# Mutations in a nanobody designed against the anti-sigma F factor antagonist

The anti-sigma F factor antagonist of Bacilli helps regulate sporulation.

Target sequence: MHFQLEMVTRETVVIRLFGELDHHAVEQIRAKISAAIFQGTVTTIIWNLEGLSFMDSSGVGLVLGRMRELEAVAGRTILLNPSPTMRKVFQFSGLGPWMMDATEEQAIDRVRGIVNG

The site comprised a loop (target F54–D56) and neighboring helices, where hydrophobic V60, L64, V89 and F92 were bordered by charged residues.

Starting nanobody: QLQLQESGPGLVKPSETLSLTCTVSGGSITNDAYFWGWIRQPPGKGLEWIGHIYYLGNTYYNPSLENRVTISVDTSKNQFSLKLSSVTAADTAVYYCARIGINARELVSVDVRGQGTLVTVSS

Structure prediction before any mutation:
């Protein structure tokens, strides 16, 4: 399991997940992103899930917890390109409305254009 | 040690709303890694999953029940609740609250379960 964090605008981060999301990666991502949201650096997170093969409840909690933090700054969450298996996990977690099938460039353009709350 | 306890009326009249509360002790409902759910077992039948909620309000309901079910959370009381409207005798069951894990292998798994409470729908 590995991940990449990339600021793609002044306030939008893309988080790319590869393989199986483990507890250590969850803790590292949580710490970095919570600090950035609290400091006002990040208001939008695009989770690129194309490379993600598995996650457990702690991985789901990572996404949901960051969504709560983003709500405080009127921020936005996008779950980009989940596999069929991950799509079921997110549906059963109540995250269906935040899934998007698109390229990263299209997702970034959507965020920079009309805000879709 | 985490414990879940169901409470509410054991007898409900047909067409009324079944209402239960689960009190969580020995741990916090605001745990980022878990969902909080309701399961029931009608007499002589298997377990039926009703639905679950994340403490921030995200819900997922069993499609067969979704138009009658509301699950809510009250983080200030460390509680979550079930409301099932328009009940009939078919809703007579033992109702359990549970801490729920979501993952790609099992999809929904019960981590911790309450002792259960019988709710009878009868005139």
């Amino acid at each position: 399991m590995h991940f990449q964090l990339e600021m793609v605008t002044r306030e939008t981060v893309v988080i790319r997940l590869f393989g199986e999301l483990d507890h250590h990666a969850v803790e590292q991502i949580r710490a970095k992103i919570s600090a950035a949201i609290f400091q006002g650096t990040v208001t939008t997170i695009i989770w690129n899930l194309e490379g993600l093969s598995f996650m457990d409840s702690s991985g789901v909690g990572l996404v949901l917890g960051r969504m709560r933090e983003l709500e405080a700054v009127a921020g936005r969450t996008i779950l980009l390109n989940p596999s069929p298996t991950m799509r079921k996990v997110f549906q059963f977690s109540g995250l269906g409305p935040w899934m998007m099938d698109a390229t990263e460039e299209q997702a970034i353009d959507r965020v920079r254009g009309i805000v879709n709350g | 040690q985490l414990q879940l306890q169901e409470s509410g009326p054991g007898l409900v009249k047909p067409s009324e709303t079944l209402s239960l509360t689960c009190t969580v002790s020995g741990g916090s409902i605001t745990n980022d890694a878990y969902f909080w759910g309701w399961i029931r077992q009608p007499p002589g039948k298997g377990l039926e999953w009703i639905g679950h909620i994340y403490y921030l309000g995200n819900t997922y309901y069993n499609p067969s029940l979704e138009n009658r079910v509301t699950i809510s959370v009250d983080t200030s009381k460390n509680q979550f609740s079930l409301k099932l409207s328009s009940v009939t005798a078919a809703d007579t069951a033992v109702y359990y609250c549970a801490r729920i894990g979501i993952n790609a292998r099992e999809l929904v798994s019960v981590d911790v379960r309450g002792q259960g409470t019988l709710v009878t729908v009868s005139s």

Numbering runs sequentially along each chain and follows no antibody scheme. All structures and binding outcomes here were computed; none was measured. Each step mutated the running best, which was replaced only when a variant ranked higher.

## Step 1: Y54→T/Y60→L

In CDR2, binder Y54 rested on target L64, and Y60 on target Q91 and F92. Replacing both was predicted to be severely damaging. No reliable complex emerged, perhaps because the smaller side chains left hydrophobic surface uncovered.

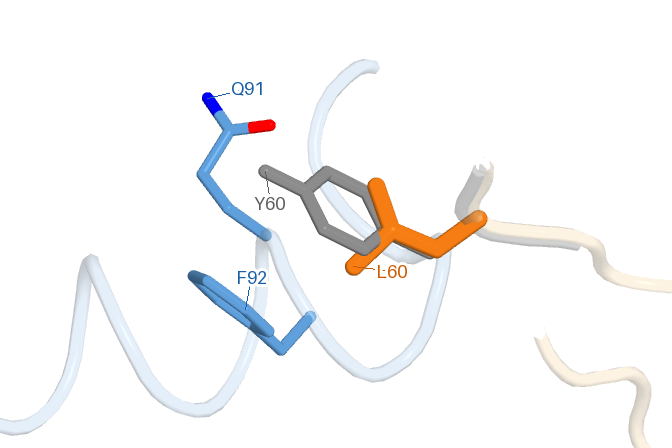
Y60→L overlaid on the earlier pose near target Q91 and F92, with the old side chain gray, the new orange and target residues blue. In every panel, a dashed line is a polar contact in that particular model; the description keeps to bonds found in a majority of the models.

## Step 2: A33→F/L107→G

Binder A33 (CDR1) grazed target S57 and S58, while L107 (CDR3) lay against target K88, V89 and F92. The variant ranked lower. F33 met target S58 and made a backbone hydrogen bond with S57, but G107 scarcely reached target F92. Losing the leucine's packing probably outweighed the gains.

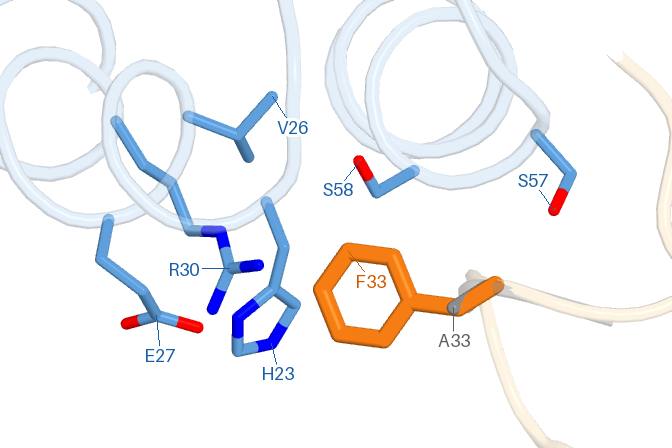
A33→F near target R30, S57 and S58.

## Step 3: Y54→W/N103→R

Binder Y54 contacted target L64, and N103 (CDR3) target D56. These mutations were predicted to diminish binding sharply. Yet W54 reached target L64, G65 and R68, and R103 still met target D56, so the contacts did not explain the loss.

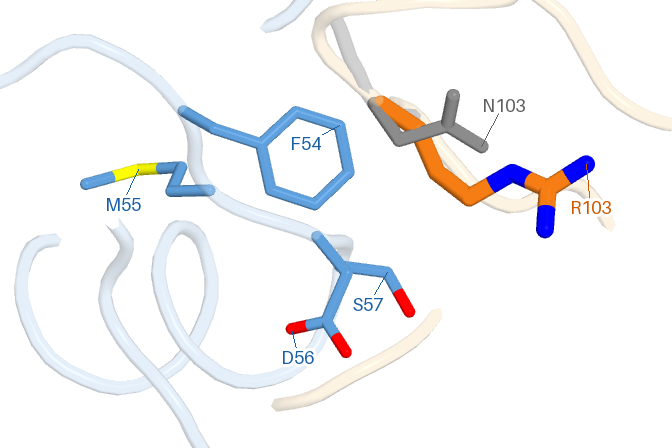
N103→R beside target F54 through S57.

## Step 4: N58→P

Binder N58 (CDR2) lightly brushed target L64, S93, G94 and L95. Proline was predicted to be harmless, with no clear gain. It settled against target L64 while binder F35 lost that contact, possibly an even trade.

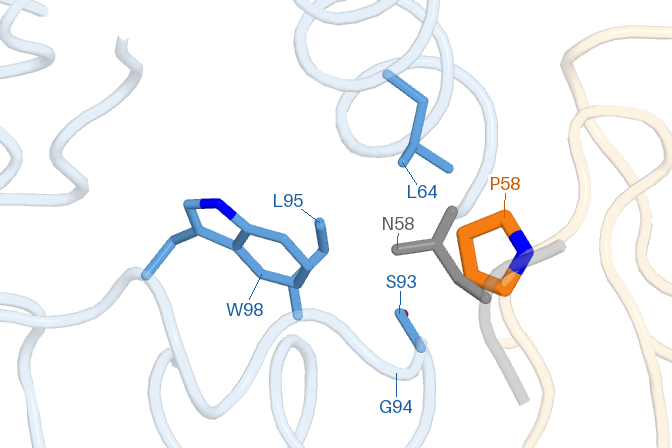
N58→P near target L64, G94 and W98.

## Step 5: A33→D/L56→F

Binder A33 skimmed target S57 and S58, and L56 (CDR2) leaned on target R68. The pair ranked higher and became the running best. D33 lay against target S58 and F56 spanned target R68 and E71, although binder I102 lost a hydrogen bond to target S57. The ring may have covered those long charged side chains better, but neither mutation was tested alone.

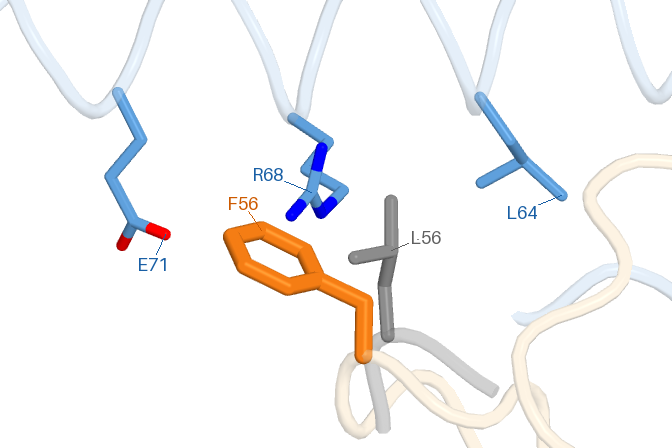
L56→F with target L64, R68 and E71.

## Step 6: D32→N/N58→M

Binder D32 (CDR1) lay at the fringe of target G61, G65 and R66; N58 now touched target L64 and hydrogen-bonded to the G94 backbone. The ranking hardly moved. N32 stayed peripheral, while M58 met target G94 and W98, packing that may have offset the lost hydrogen bond.

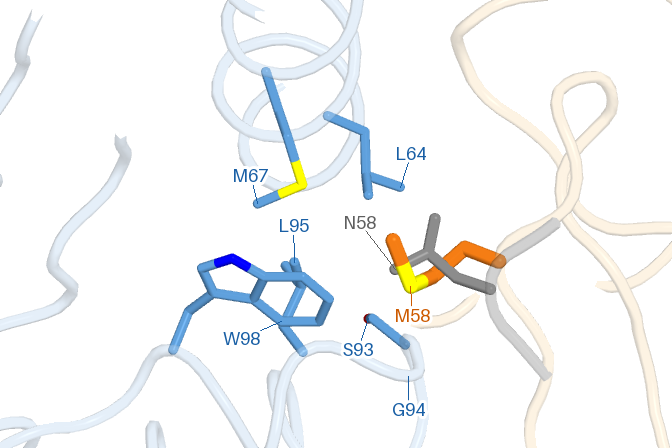
N58→M among target L64, G94 and W98.

## Step 7: Y54→F/F56→E

Binder Y54 sat on target L64, and F56 on target R68 and E71. The combination was predicted to be very harmful, and the nanobody could not be placed with confidence. Glutamate removed an aromatic surface and may have been repelled by target E71.

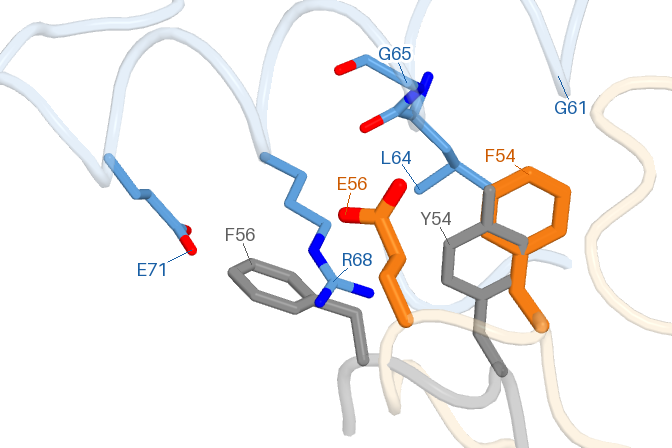
Y54→F/F56→E near target L64, R68 and E71.

## Step 8: Y54→F/N58→F

Binder Y54 and N58 both touched target L64, with N58 also bonding to the target G94 backbone. Two phenylalanines were predicted to be tolerated, without displacing the running best. Binder F54 contacted target G61 and L64, and F58 target L64, M67 and W98. The tyrosine hydroxyl thus seemed dispensable, pointing to F56→E as the likelier cause of the loss in step 7.

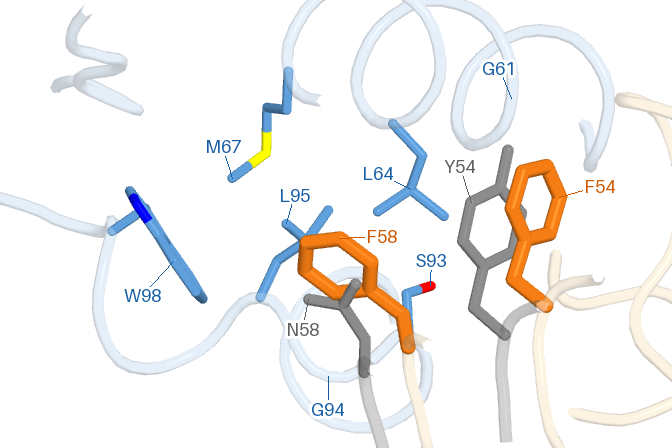
Y54→F/N58→F with target G61, L64, M67 and W98.

## Step 9: F56→R/T59→H

Binder F56 covered target R68 and E71, whereas T59 (CDR2) only grazed target G94. Predicted to boost binding, both mutations were carried forward. R56 stayed against target R68 and formed a salt bridge with E71, and binder D32 gained one with target R68. H59 remained marginal. The charge pairs offered a possible explanation, but this step did not separate the mutations.

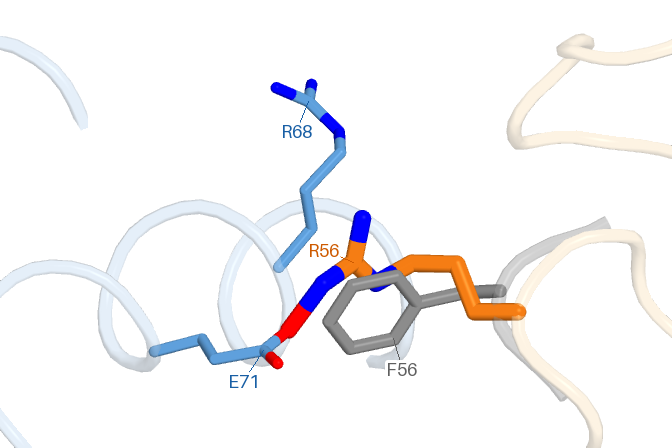
F56→R beside target R68 and E71.

## Step 10: D32→N/H52→G

Binder D32 paired with target R68, and H52 (CDR2) hydrogen-bonded to the target F92 backbone. The variant ranked far lower and yielded no dependable binding geometry. Losing either interaction, or loosening the strand with glycine, could have been responsible.

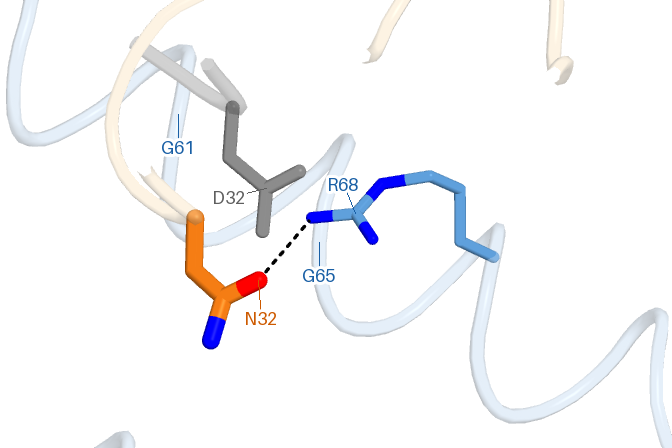
D32→N near target G61, G65 and R68.

## Step 11: N58→S/I102→Y

Binder N58 bonded to the target G94 backbone, while I102 (CDR3) nestled against target V89 and F92. The mutations were predicted to be highly damaging. The nanobody's placement became uncertain; tyrosine may have been too bulky for the isoleucine's niche, or serine too short to keep the hydrogen bond.

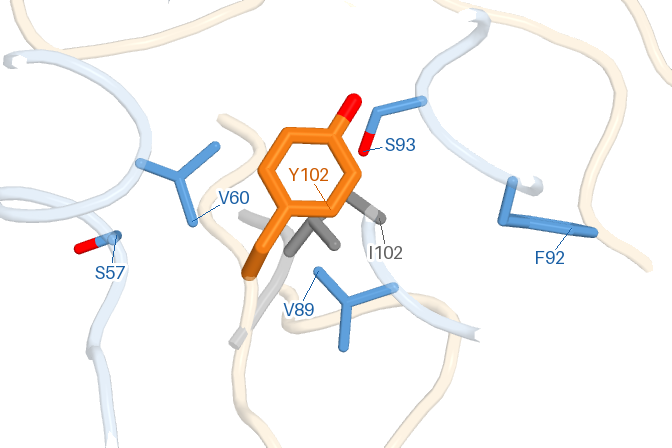
I102→Y among target V60, V89 and F92.

## Step 12: H52→I/R56→P

Binder H52 bonded to the target F92 backbone, and R56 engaged target R68 and E71. Binding was predicted to diminish greatly, and no convincing arrangement was found. Neither replacement could supply the old polar interactions, and proline may also have distorted CDR2.

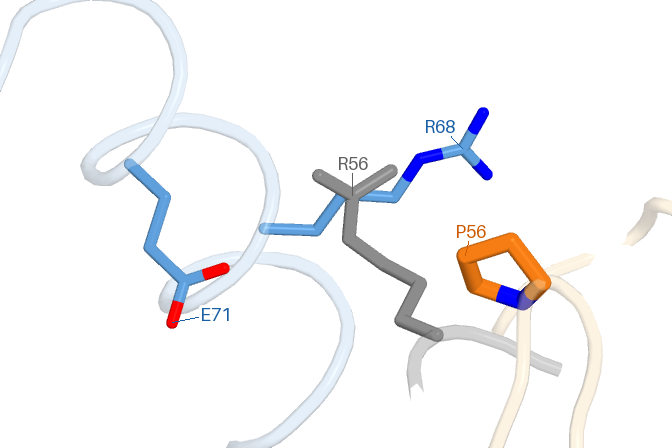
R56→P beside target R68 and E71.

## Step 13: D33→A/H59→T

Binder D33 made only glancing contact with target R30, S57, S58 and G61, as H59 did with target G94. Restoring the starting residues ranked far lower. A33 stayed peripheral, T59 had no stable contact, binder N58 lost its packing on target G94, and binder R56 lay near the like charge of target R68. One or both positions apparently mattered, perhaps by positioning their neighbors.

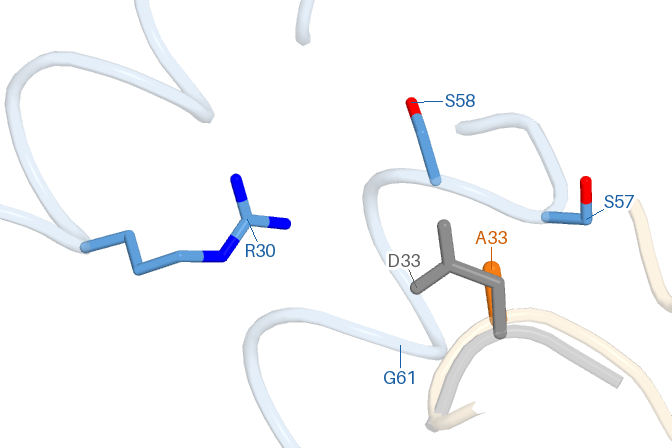
D33→A near target R30, S57, S58 and G61.

## Step 14: R56→F

Binder R56 lay along target R68 and paired with E71. The return to phenylalanine was predicted to be advantageous and was kept. F56 covered both residues, and binder D33, Y55 and N58 gained packing on target S58, R68 and L64, respectively. That fit apparently outweighed the salt bridges lost from binder R56 and D32. This design differed from that of step 5 only by T59→H, suggesting that histidine drove the gain in step 9, although its slight contact did not explain how.

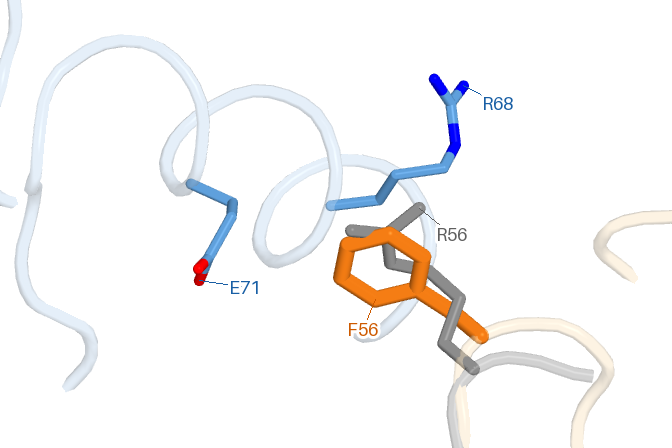
R56→F with target R68 and E71.

## Step 15: F56→D/A104→L

Binder F56 spanned target R68 and E71; A104 (CDR3) touched target F54 and shared a backbone hydrogen bond with M55. The pair was predicted to be strongly harmful. Binder D56 formed a salt bridge with target R68, and L104 extended to target T85, M86 and V89. However, binder D33 lost a salt bridge to target R30, and N58 its bond to target G94. These losses and the missing ring plausibly dominated.

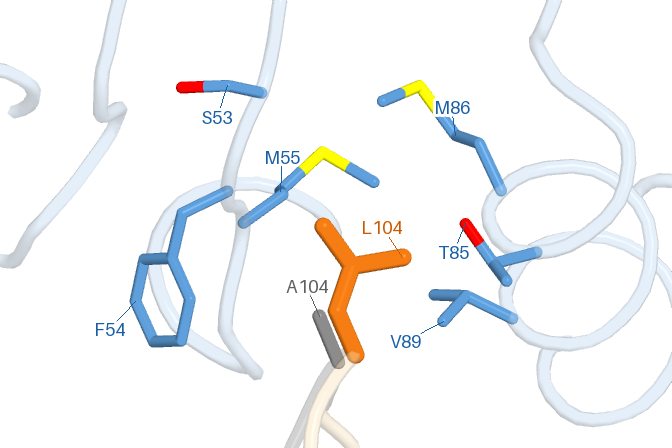
A104→L among target F54, M55, T85, M86 and V89.

## Step 16: Y54→V/F56→Y

Binder Y54 rested on target L64, and F56 on target R68 and E71. This variant ranked much lower. Y56 touched target L64 and R68 and hydrogen-bonded to the L64 backbone, but left E71, while V54 made no lasting contact. Valine was probably too short, though Y56 may have contributed.

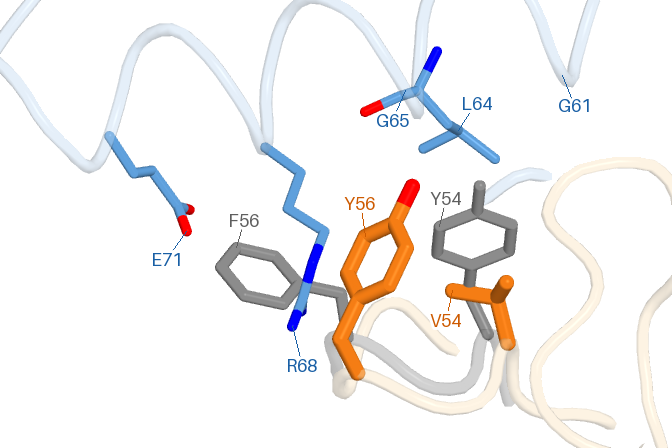
Y54→V/F56→Y near target L64, R68 and E71.

## Step 17: F56→D/N58→Y

Binder F56 contacted target R68 and E71, while N58 met target L64 and bonded to G94. The mutations were predicted to diminish binding substantially. Y58 reached target L64, M67, L95 and W98 and hydrogen-bonded to E71, but binder D56 kept only target R68, and D33 again lost its bridge to target R30. Aspartate, shared with step 15, was the likely liability.

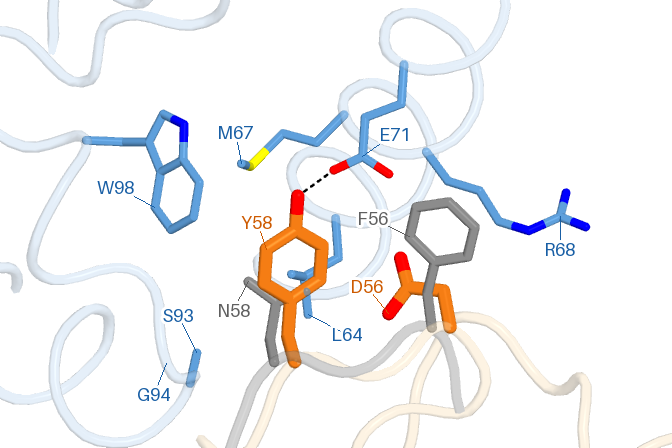
F56→D/N58→Y with target L64, M67, R68, E71 and W98.

## Step 18: N58→H/I102→N

Binder N58 engaged target L64 and G94, and I102 target V89 and F92. The change was predicted to be damaging. H58 traded target G94 for W98, while N102 hydrogen-bonded to target S93 and the F92 backbone but lost V89. A polar amide was probably a poor substitute on this hydrophobic patch, although its effect was not isolated.

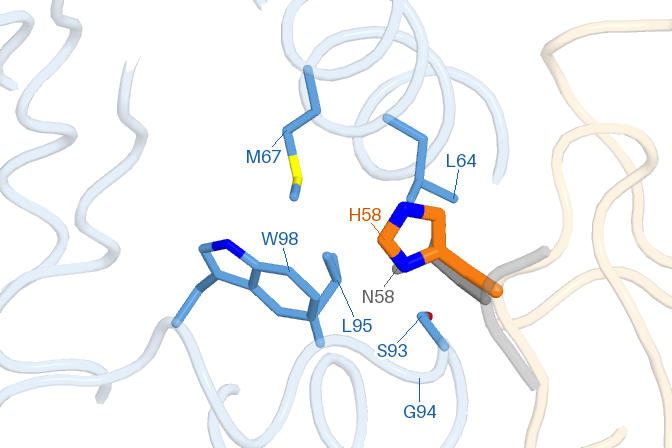
N58→H near target L64, G94 and W98.

## The final design and what the target favored

The overall best came from step 14. It carried A33→D/L56→F/T59→H, ranked far higher than the start and had a confidently predicted interface.

Final nanobody: QLQLQESGPGLVKPSETLSLTCTVSGGSITNDDYFWGWIRQPPGKGLEWIGHIYYFGNHYYNPSLENRVTISVDTSKNQFSLKLSSVTAADTAVYYCARIGINARELVSVDVRGQGTLVTVSS

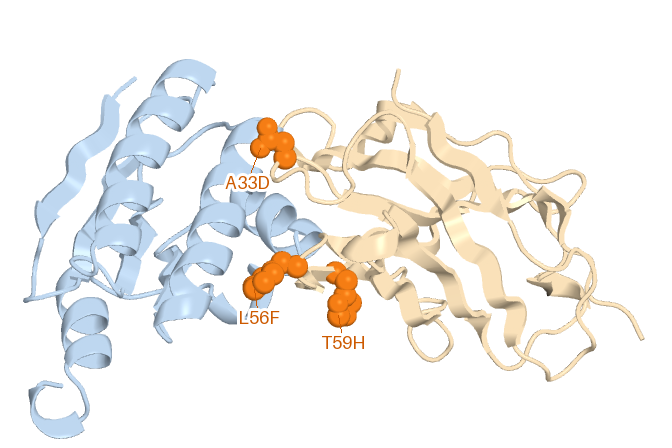
The final complex, with the target pale blue, the binder pale orange and side chains differing from the start as orange spheres.

The predictions favored a hydrophobic center: binder F35 and Y54 on target L64, and binder Y60, I102, L107 and V108 around target F92. Binder H52 and A104 added hydrogen bonds to the target backbone. At the rim, the preferred binder had phenylalanine at 56 across target R68 and E71, aspartate at 33 near target R30, and histidine at 59. Binder position 54 appeared to suit tyrosine or phenylalanine, while 58 accepted proline, methionine or phenylalanine without clear gain.

Although the evidence came from paired mutations, the predictions argued against acidic residues or proline at binder position 56, small residues or tryptophan at 54, and replacing H52, I102 or L107. Extra contacts elsewhere were not predicted to make up for losing this aromatic and aliphatic packing.